The target is bacterial 6-carboxy-5,6,7,8-tetrahydropterin synthase.

Target sequence: MAVSLTRTVTFSAYHRYHVPDWSDDENRAAFGALGAAPGHGHTYRCSATVSGPLGADGTIMDLGVLDGILGEEVVDVLDGQHINLVVPEFSYGKLLPTCEAMAAYLFPRLARRLPQGVRLDRVRLAEDATLYADCTRPADPEAPR

Starting binder sequence: MEEKARKLLEIMKRMIALGGRFNRTIEYQYKKGKEALEKGEGVKEFLENVEELVMAIDEYAKISSEEYIELLERAKEVLAQ

Predicted complex (target, then binder):
């Protein structure tokens, strides 16, 4: 039996889908309003799912520690900001700050902060009620059941 | 007295959030602008990014100004208790 825990934080940020090498018409055709300056805002939900052995006290890890990691790596970095203009990896000419690209950006930053024996299984980033992206580990075909 | 203090702390936390909006973005672009001037290159990109940032701040300014005024009025009411 595998045991996991999911914790969610929220943040609000601006982003824009714009490719600088394209003409205004090309950007408008590809992105419509999502490509218009100065970008647009979402209230994101970022959920981290962690797993590990259940300790003698019945916990996988200290929840306050997990909250601190999410606060520092997600909220403190992104809340209230313009992603294209503050995150080098999403600057114009690089990755578009899509839901999936942002989830992939957050995964390694969260994973490296987890205590020994605890693994990050999933980062889910939702930009609204209708759209979310997951970043997960590849399945391990040799794992026991 | 403690309830009054808790109310004021909640109001102040919201004031900090409003005042901090775009702060990391502004700070990052400030650093990029200084680098561009020192190197003599990338100034055009910096100006374009700041123009966009100013537009984003401007869009938000009406809502945030009204909310800040409301927070000040709430704080005055709590302090008058």
């Amino acid at each position: 039996m595998a045991v996991s825990l999911t914790r969610t934080v929220t943040f609000s940020a601006y982003h824009r889908y714009h490719v600088p090498d394209w003409s205004d018409d090309e950007n408008r055709a590809a992105f419509g309003a999502l490509g218009a300056a100065p970008g647009h805002g979402h209230t994101y939900r970022c959920s981290a799912t962690v797993s590990g052995p259940l300790g003698a006290d019945g916990t996988i890890m200290d929840l306050g520690v997990l909250d601190g990691i999410l606060g520092e790596e997600v909220v403190d970095v992104l809340d209230g900001q313009h992603i294209n203009l503050v995150v080098p990896e999403f600057s114009y000419g690089k990755l578009l700050p899509t839901c999936e690209a942002m989830a992939a950006y957050l995964f390694p930053r969260l994973a490296r902060r987890l205590p020994q024996g605890v693994r990050l299984d999933r980062v889910r980033l939702a930009e609204d009620a209708t759209l979310y992206a997951d970043c997960t580990r590849p399945a391990d075909p040799e794992a026991p059941r | 007295m403690e309830e009054k203090a808790r109310k004021l702390l909640e109001i102040m936390k919201r004031m900090i959030a409003l005042g901090g909006r775009f702060n990391r973005t502004i700070e990052y672009q400030y650093k990029k602008g200084k680098e561009a001037l020192e190197k003599g290159e990338g100034v055009k990109e910096f100006l374009e990014n700041v123009e966009e940032l100013v537009m984003a701040i401007d869009e938000y300014a009406k809502i945030s100004s009204e909310e800040y005024i409301e927070l000040l009025e709430r704080a005055k009411e709590v302090l008058a208790q």

Every structure and every change in binding described here is a computed prediction, not a measurement.

Problem: Is T25F predicted to compromise recognition of the target?

Solution: Yes, severely, so the starting design remains the parent, the design on which each round builds. The binder's T25, in helix 2, hydrogen-bonds to target Q81 and the backbone of H82 and rests against L85 and V86. Phenylalanine is much larger and lacks a hydroxyl, so it probably neither fits nor satisfies these polar partners. No reliable complex emerges.

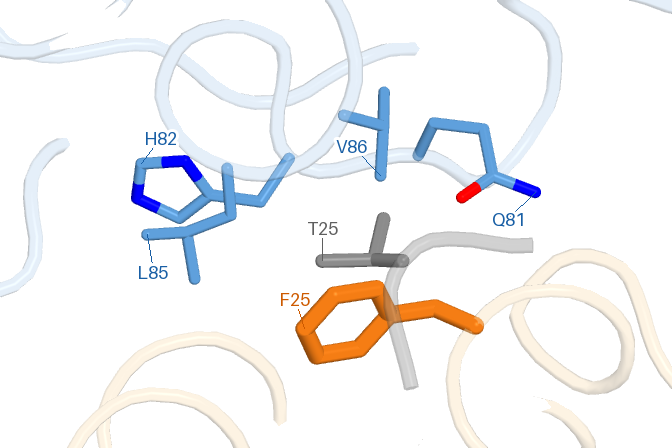
T25F beside target Q81, H82, L85 and V86, with the old side chain gray, the new one orange and target residues blue. Throughout, dashed lines are the polar contacts of just the one model drawn; only those that persist from model to model count as bonds in the text.

Problem: How does the T25Q variant stack up against the parent on predicted binding?

Solution: Far behind it, and it is discarded. Glutamine can form hydrogen bonds, yet the binder's placement again becomes uncertain. Polarity alone seems insufficient: threonine's short, branched shape may be what lets it reach target Q81 and H82 while nestling against L85 and V86.

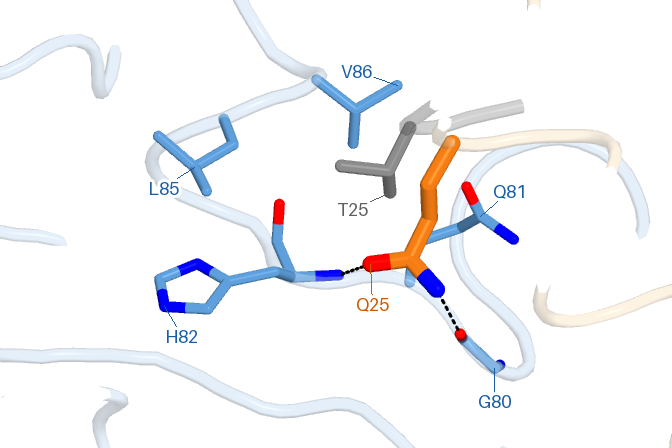
T25Q with target G80, Q81, H82, L85 and V86.

Problem: Does modelled binding survive R24V intact?

Solution: No, it weakens greatly, and the parent stands. The binder's R24, in helix 2, lies along target V77 and Q81, hydrogen-bonding to the V77 backbone and, through its own backbone, to Q81. The variant has no dependable binding mode. Valine lacks arginine's reach and charged tip and is less suited to a helix, any of which could contribute.

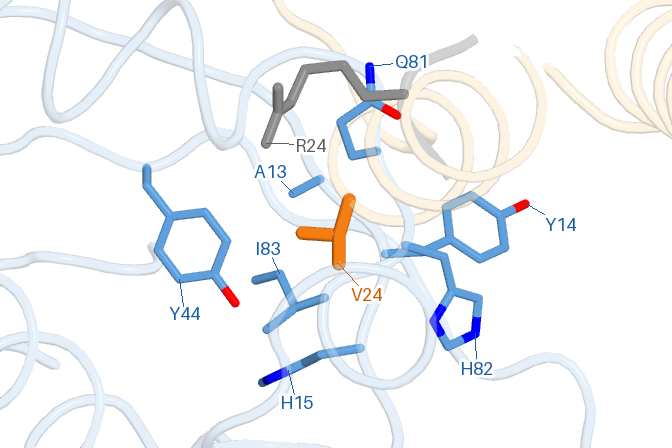
R24V with the two designs superimposed, showing target residues including Y14, Q81 and H82.

Problem: Is the T25Y+Y28F variant expected to bind the target worse?

Solution: Yes, far worse, and neither substitution is kept. The binder's Y28, a turn beyond T25, covers a nonpolar patch of target L85, V86 and P88. Phenylalanine preserves that ring, whereas tyrosine at 25 adds bulk where larger residues have already fared poorly. T25Y is the likelier cause, but with no trustworthy complex and no test of Y28F alone, that is an inference.

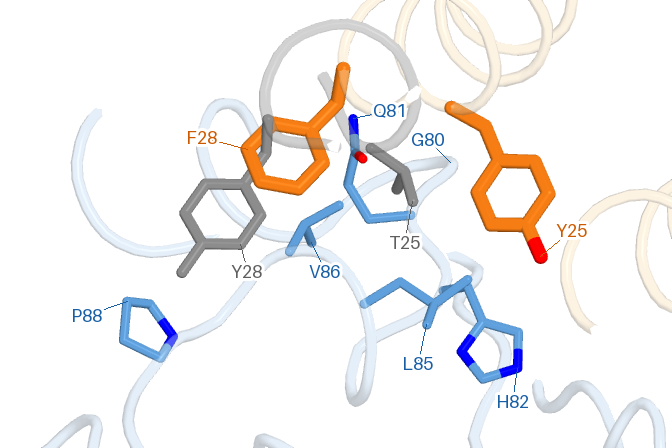
T25Y+Y28F with target G80, Q81, H82, L85, V86 and P88.

Problem: Is Q29K+L53P expected to increase the binder's affinity for the target?

Solution: No; a large decrease is expected, and the pair is dropped. Both binder positions meet target L85: Q29 hydrogen-bonds to its backbone from helix 2, and L53 touches it from helix 3. Lysine changes the polar partner, and proline tends to break helices. Either could explain why the variant cannot be placed with confidence.

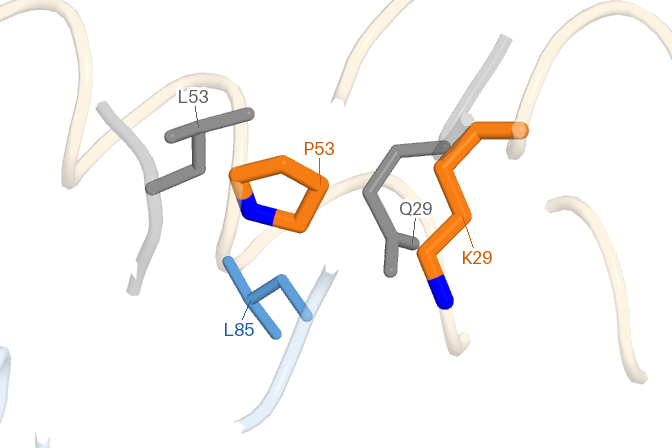
Q29K+L53P beside target L85.

Problem: Does E52F+A56Y compromise predicted recognition of the target?

Solution: Yes, badly, so the parent is unchanged. In the binder's helix 3, E52 forms a salt bridge with target R16 and hydrogen bonds with H82 and Y92, while the small A56 sits against Y14 and P38. The new rings remove the charge and may crowd the surface. No credible complex results, and their effects cannot be separated.

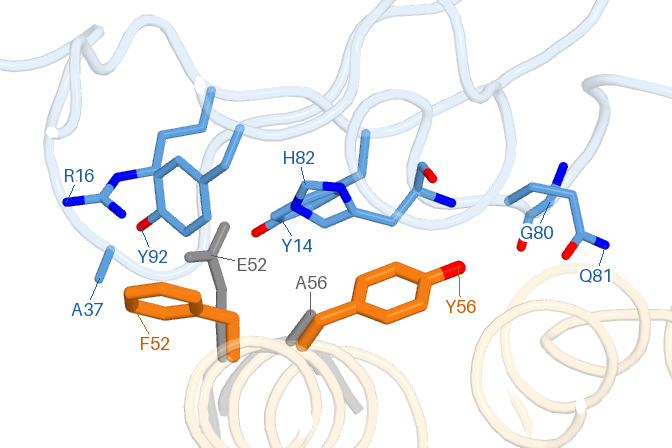
E52F+A56Y with target residues including Y14, R16, H82 and Y92.

Problem: How does the E52Y variant compare with the parent on computed binding?

Solution: Behind it, and it is set aside. The prediction does not settle on a clear complex. Tyrosine offers a hydroxyl but no negative charge, so it is probably a poor stand-in for a carboxylate that engages target R16, H82 and Y92 together.

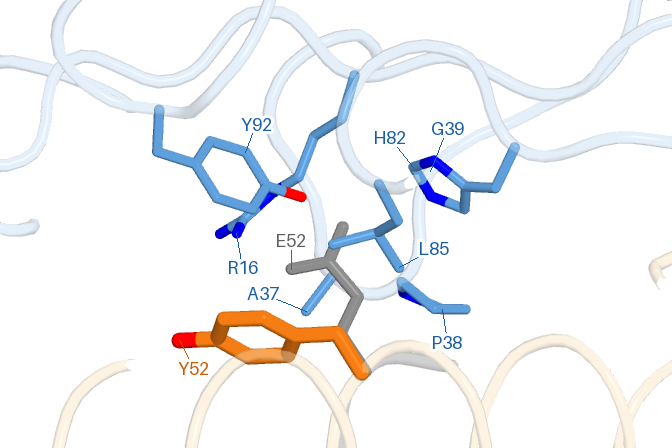
E52Y with target residues including R16, P38, H82 and Y92.

Problem: Is binding predicted to survive T25F+Q29M intact?

Solution: No, it falls sharply, and both substitutions are discarded. Methionine gives up the hydrogen bond from binder Q29 to the target's L85 backbone, and the binder's position is again unresolved. T25F is already very damaging alone, so this round shows only that Q29M does not rescue it.

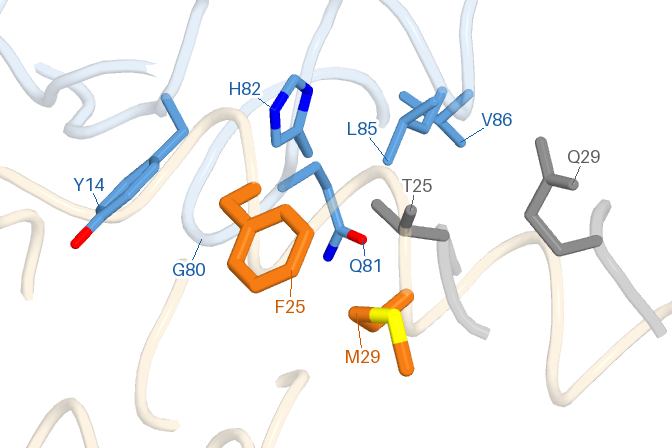
T25F+Q29M with the two designs superimposed, showing target Y14, G80, Q81, H82, L85 and V86.

Problem: Is the G42N variant predicted to bind the target worse?

Solution: No, better, and it becomes the parent. Binder position 42 lies in a loop, where neither residue makes lasting contact with the target. Elsewhere, binder R24 loses its hydrogen bond to the target's V77 backbone. The contacts do not explain the gain; an effect on the binder's own loop is one possibility.

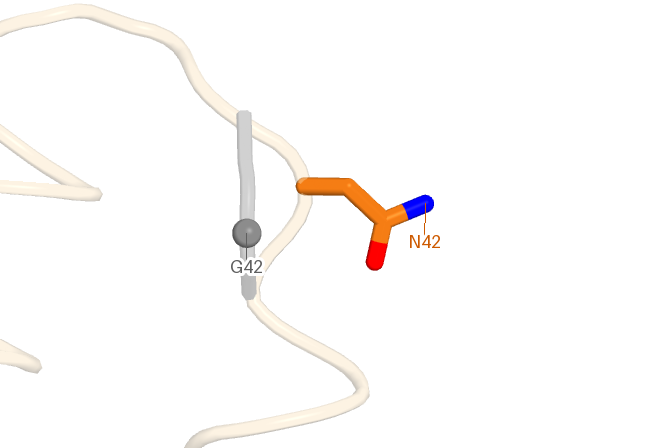
G42N, with no target residue near enough to draw.

Problem: Is R24K+K32R expected to raise affinity for the target?

Solution: No; essentially no change is expected, and the parent keeps its place. The binder's K24 retains the contacts with target Q81, leaves V77, and lies against D76, hydrogen-bonding to its backbone. Position 32, also in helix 2, makes no consistent target contact either way. Both substitutions preserve a long, positive side chain, which may be why the pair is tolerated.

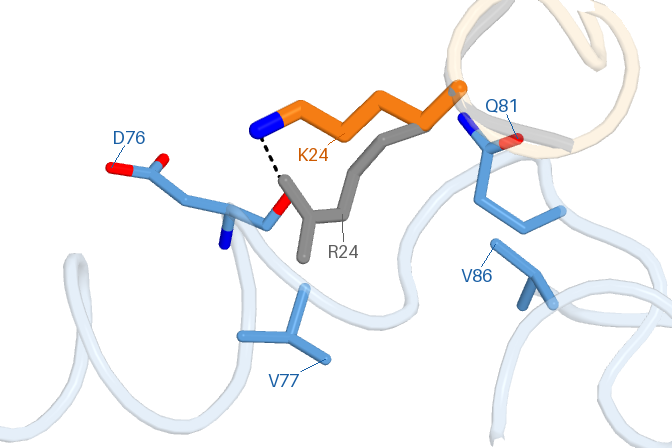
R24K with target D76, V77, Q81 and V86.

Problem: Is Y28H+L53I predicted to compromise recognition?

Solution: Yes, recognition suffers, and the pair is not kept. The binder's H28 still touches target V86 and P88 but no longer L85, whereas I53 meets L85 as leucine does. Binder E52 also fits less closely against target R16. A smaller, more polar ring may cover the nonpolar patch less well, though neither substitution is tested alone.

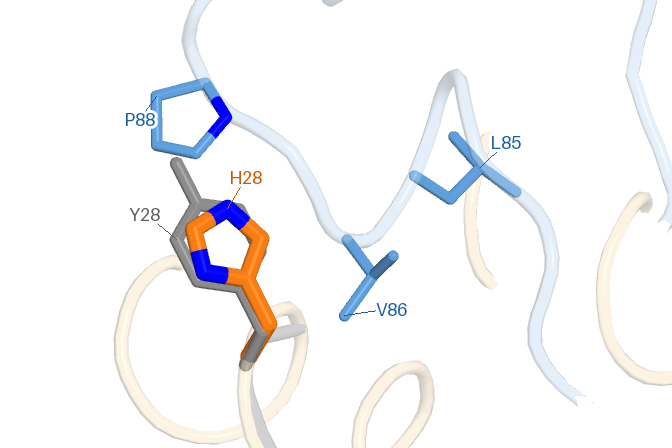
Y28H with target L85, V86 and P88.

Problem: How does the R24K+K62Q variant stack up against the parent on modelled binding?

Solution: Far ahead of it, and both substitutions pass into the new parent. The binder's K24 again trades contact with target V77 for a hydrogen bond to the D76 backbone, while holding on to Q81. Position 62, in a binder loop, has no persistent target contact before or after. Since R24K+K32R is about neutral with the same hydrogen bond, the contacts do not account for this large gain, and neither substitution can take sole credit.

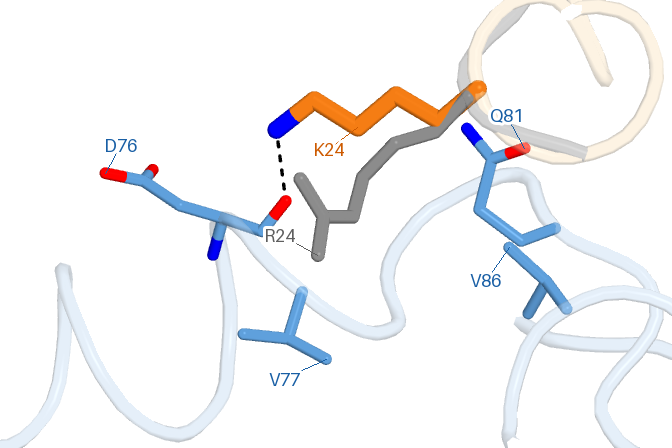
R24K beside target D76, V77, Q81 and V86.

Problem: Does predicted binding come through K24T intact?

Solution: No, it weakens, so lysine stays. The binder's T24 keeps its backbone hydrogen bond to target Q81 and gains contact with V86, but loses the bond to the D76 backbone. Together with R24V, this suggests that short, branched side chains serve this position less well than long, positive ones.

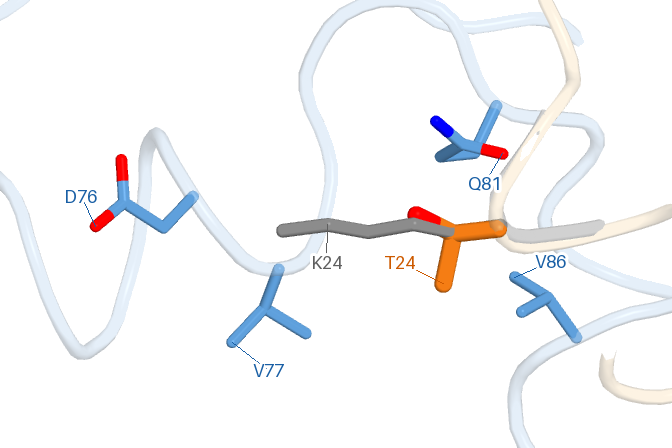
K24T with target D76, V77, Q81 and V86.

Problem: Is the E52A variant expected to bind worse?

Solution: Yes, much worse, and glutamate is retained. The binder's A52 only grazes target P38 and L85, losing the salt bridge to R16 and the hydrogen bonds to H82 and Y92. Binder A56 and E59 also lose their links to target Y14, and a new hydrogen bond from binder Y60 to the target's G39 backbone does not compensate. With small and large replacements both faring poorly, the carboxylate itself appears to matter.

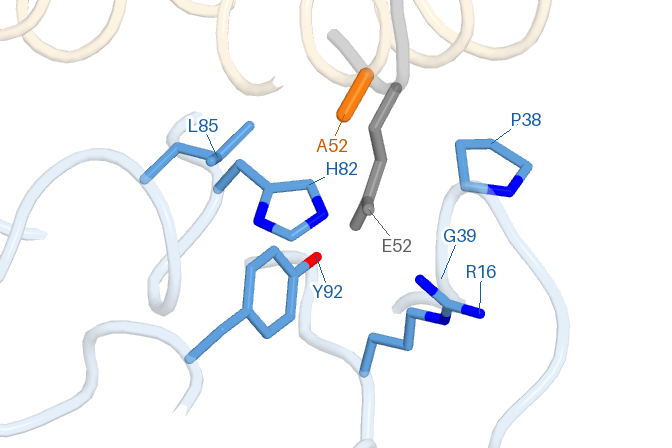
E52A with target R16, P38, G39, H82, L85 and Y92.

Problem: Is K24F expected to increase affinity for the target?

Solution: No; a steep decrease is expected, and the parent stands. The binder shifts on the target, and F24 lands against target Y14, giving up D76 and Q81. Binder Y28 and Q29 lose their close fit with target L85, as does A56 with Y14. A rigid, nonpolar ring apparently cannot replace lysine's flexible chain and charged tip.

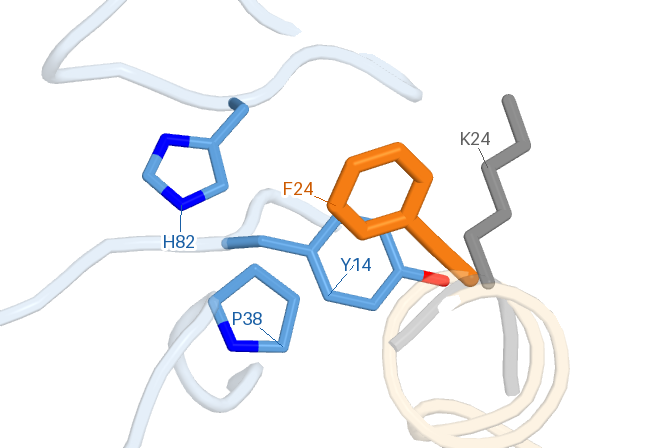
K24F with the two designs superimposed, showing target Y14, P38 and H82.

Problem: Does E59M compromise recognition of the target in the prediction?

Solution: No, recognition improves, and the substitution is kept. In helix 3, the binder's E59 hydrogen-bonds to target Y14 and touches P38; methionine keeps only the P38 contact. Binder R21 now hydrogen-bonds to Y14 and lies against it, and K24 moves against target D76, although Q29 and A56 loosen from L85 and Y14 respectively. A nonpolar chain may suit the proline ring better while leaving Y14 available to R21.

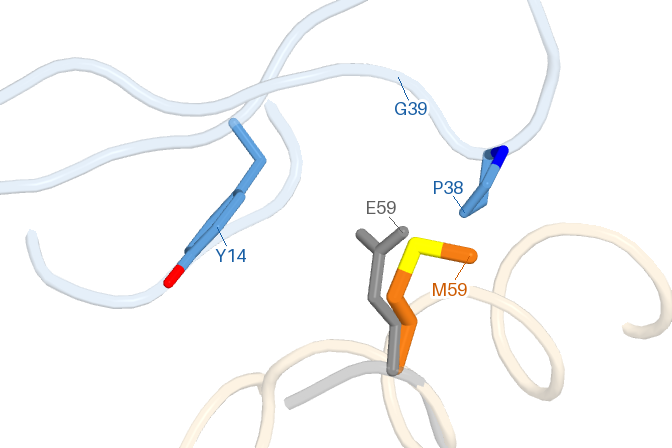
E59M with target Y14, P38 and G39.

The best design overall carries R24K+G42N+E59M+K62Q. It is predicted to bind far better than the starting design, with a confidently modelled interface.

Final binder sequence: MEEKARKLLEIMKRMIALGGRFNKTIEYQYKKGKEALEKGENVKEFLENVEELVMAIDMYAQISSEEYIELLERAKEVLAQ

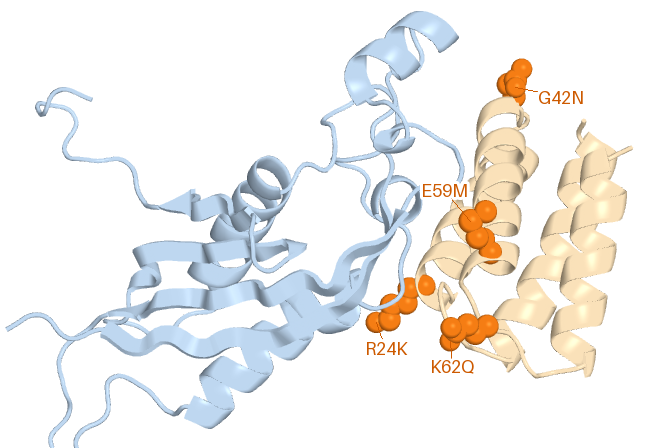
The whole final complex, with the target pale blue, the binder pale orange and side chains that differ from the start as orange spheres.

The predictions favor a binder with two polar anchors. One is a compact threonine at 25, hydrogen-bonded to target Q81 and H82; every larger replacement tried fares far worse. The other is glutamate at 52, pairing with target R16 and hydrogen-bonding to H82 and Y92. Position 24 favors a long, positive side chain, with lysine reaching the target's D76 backbone, and position 59 favors methionine over glutamate against target P38.

Around these, the favored design keeps Y28 over target L85, V86 and P88, Q29 bonded to the L85 backbone, and a small A56 beside P38, though these binder positions are only varied in pairs. Binder R21, F22 and Y60 meet target Y14, N49 meets L85, and M55 meets A37 and P38, but none is varied. The binder's N42 and Q62 accompany predicted gains without a clear role at the interface.

The predictions argue against bulk at binder position 25, loss of the carboxylate at 52, and short branched or aromatic residues at 24. More tentatively, they discourage histidine at 28 and proline within helix 3.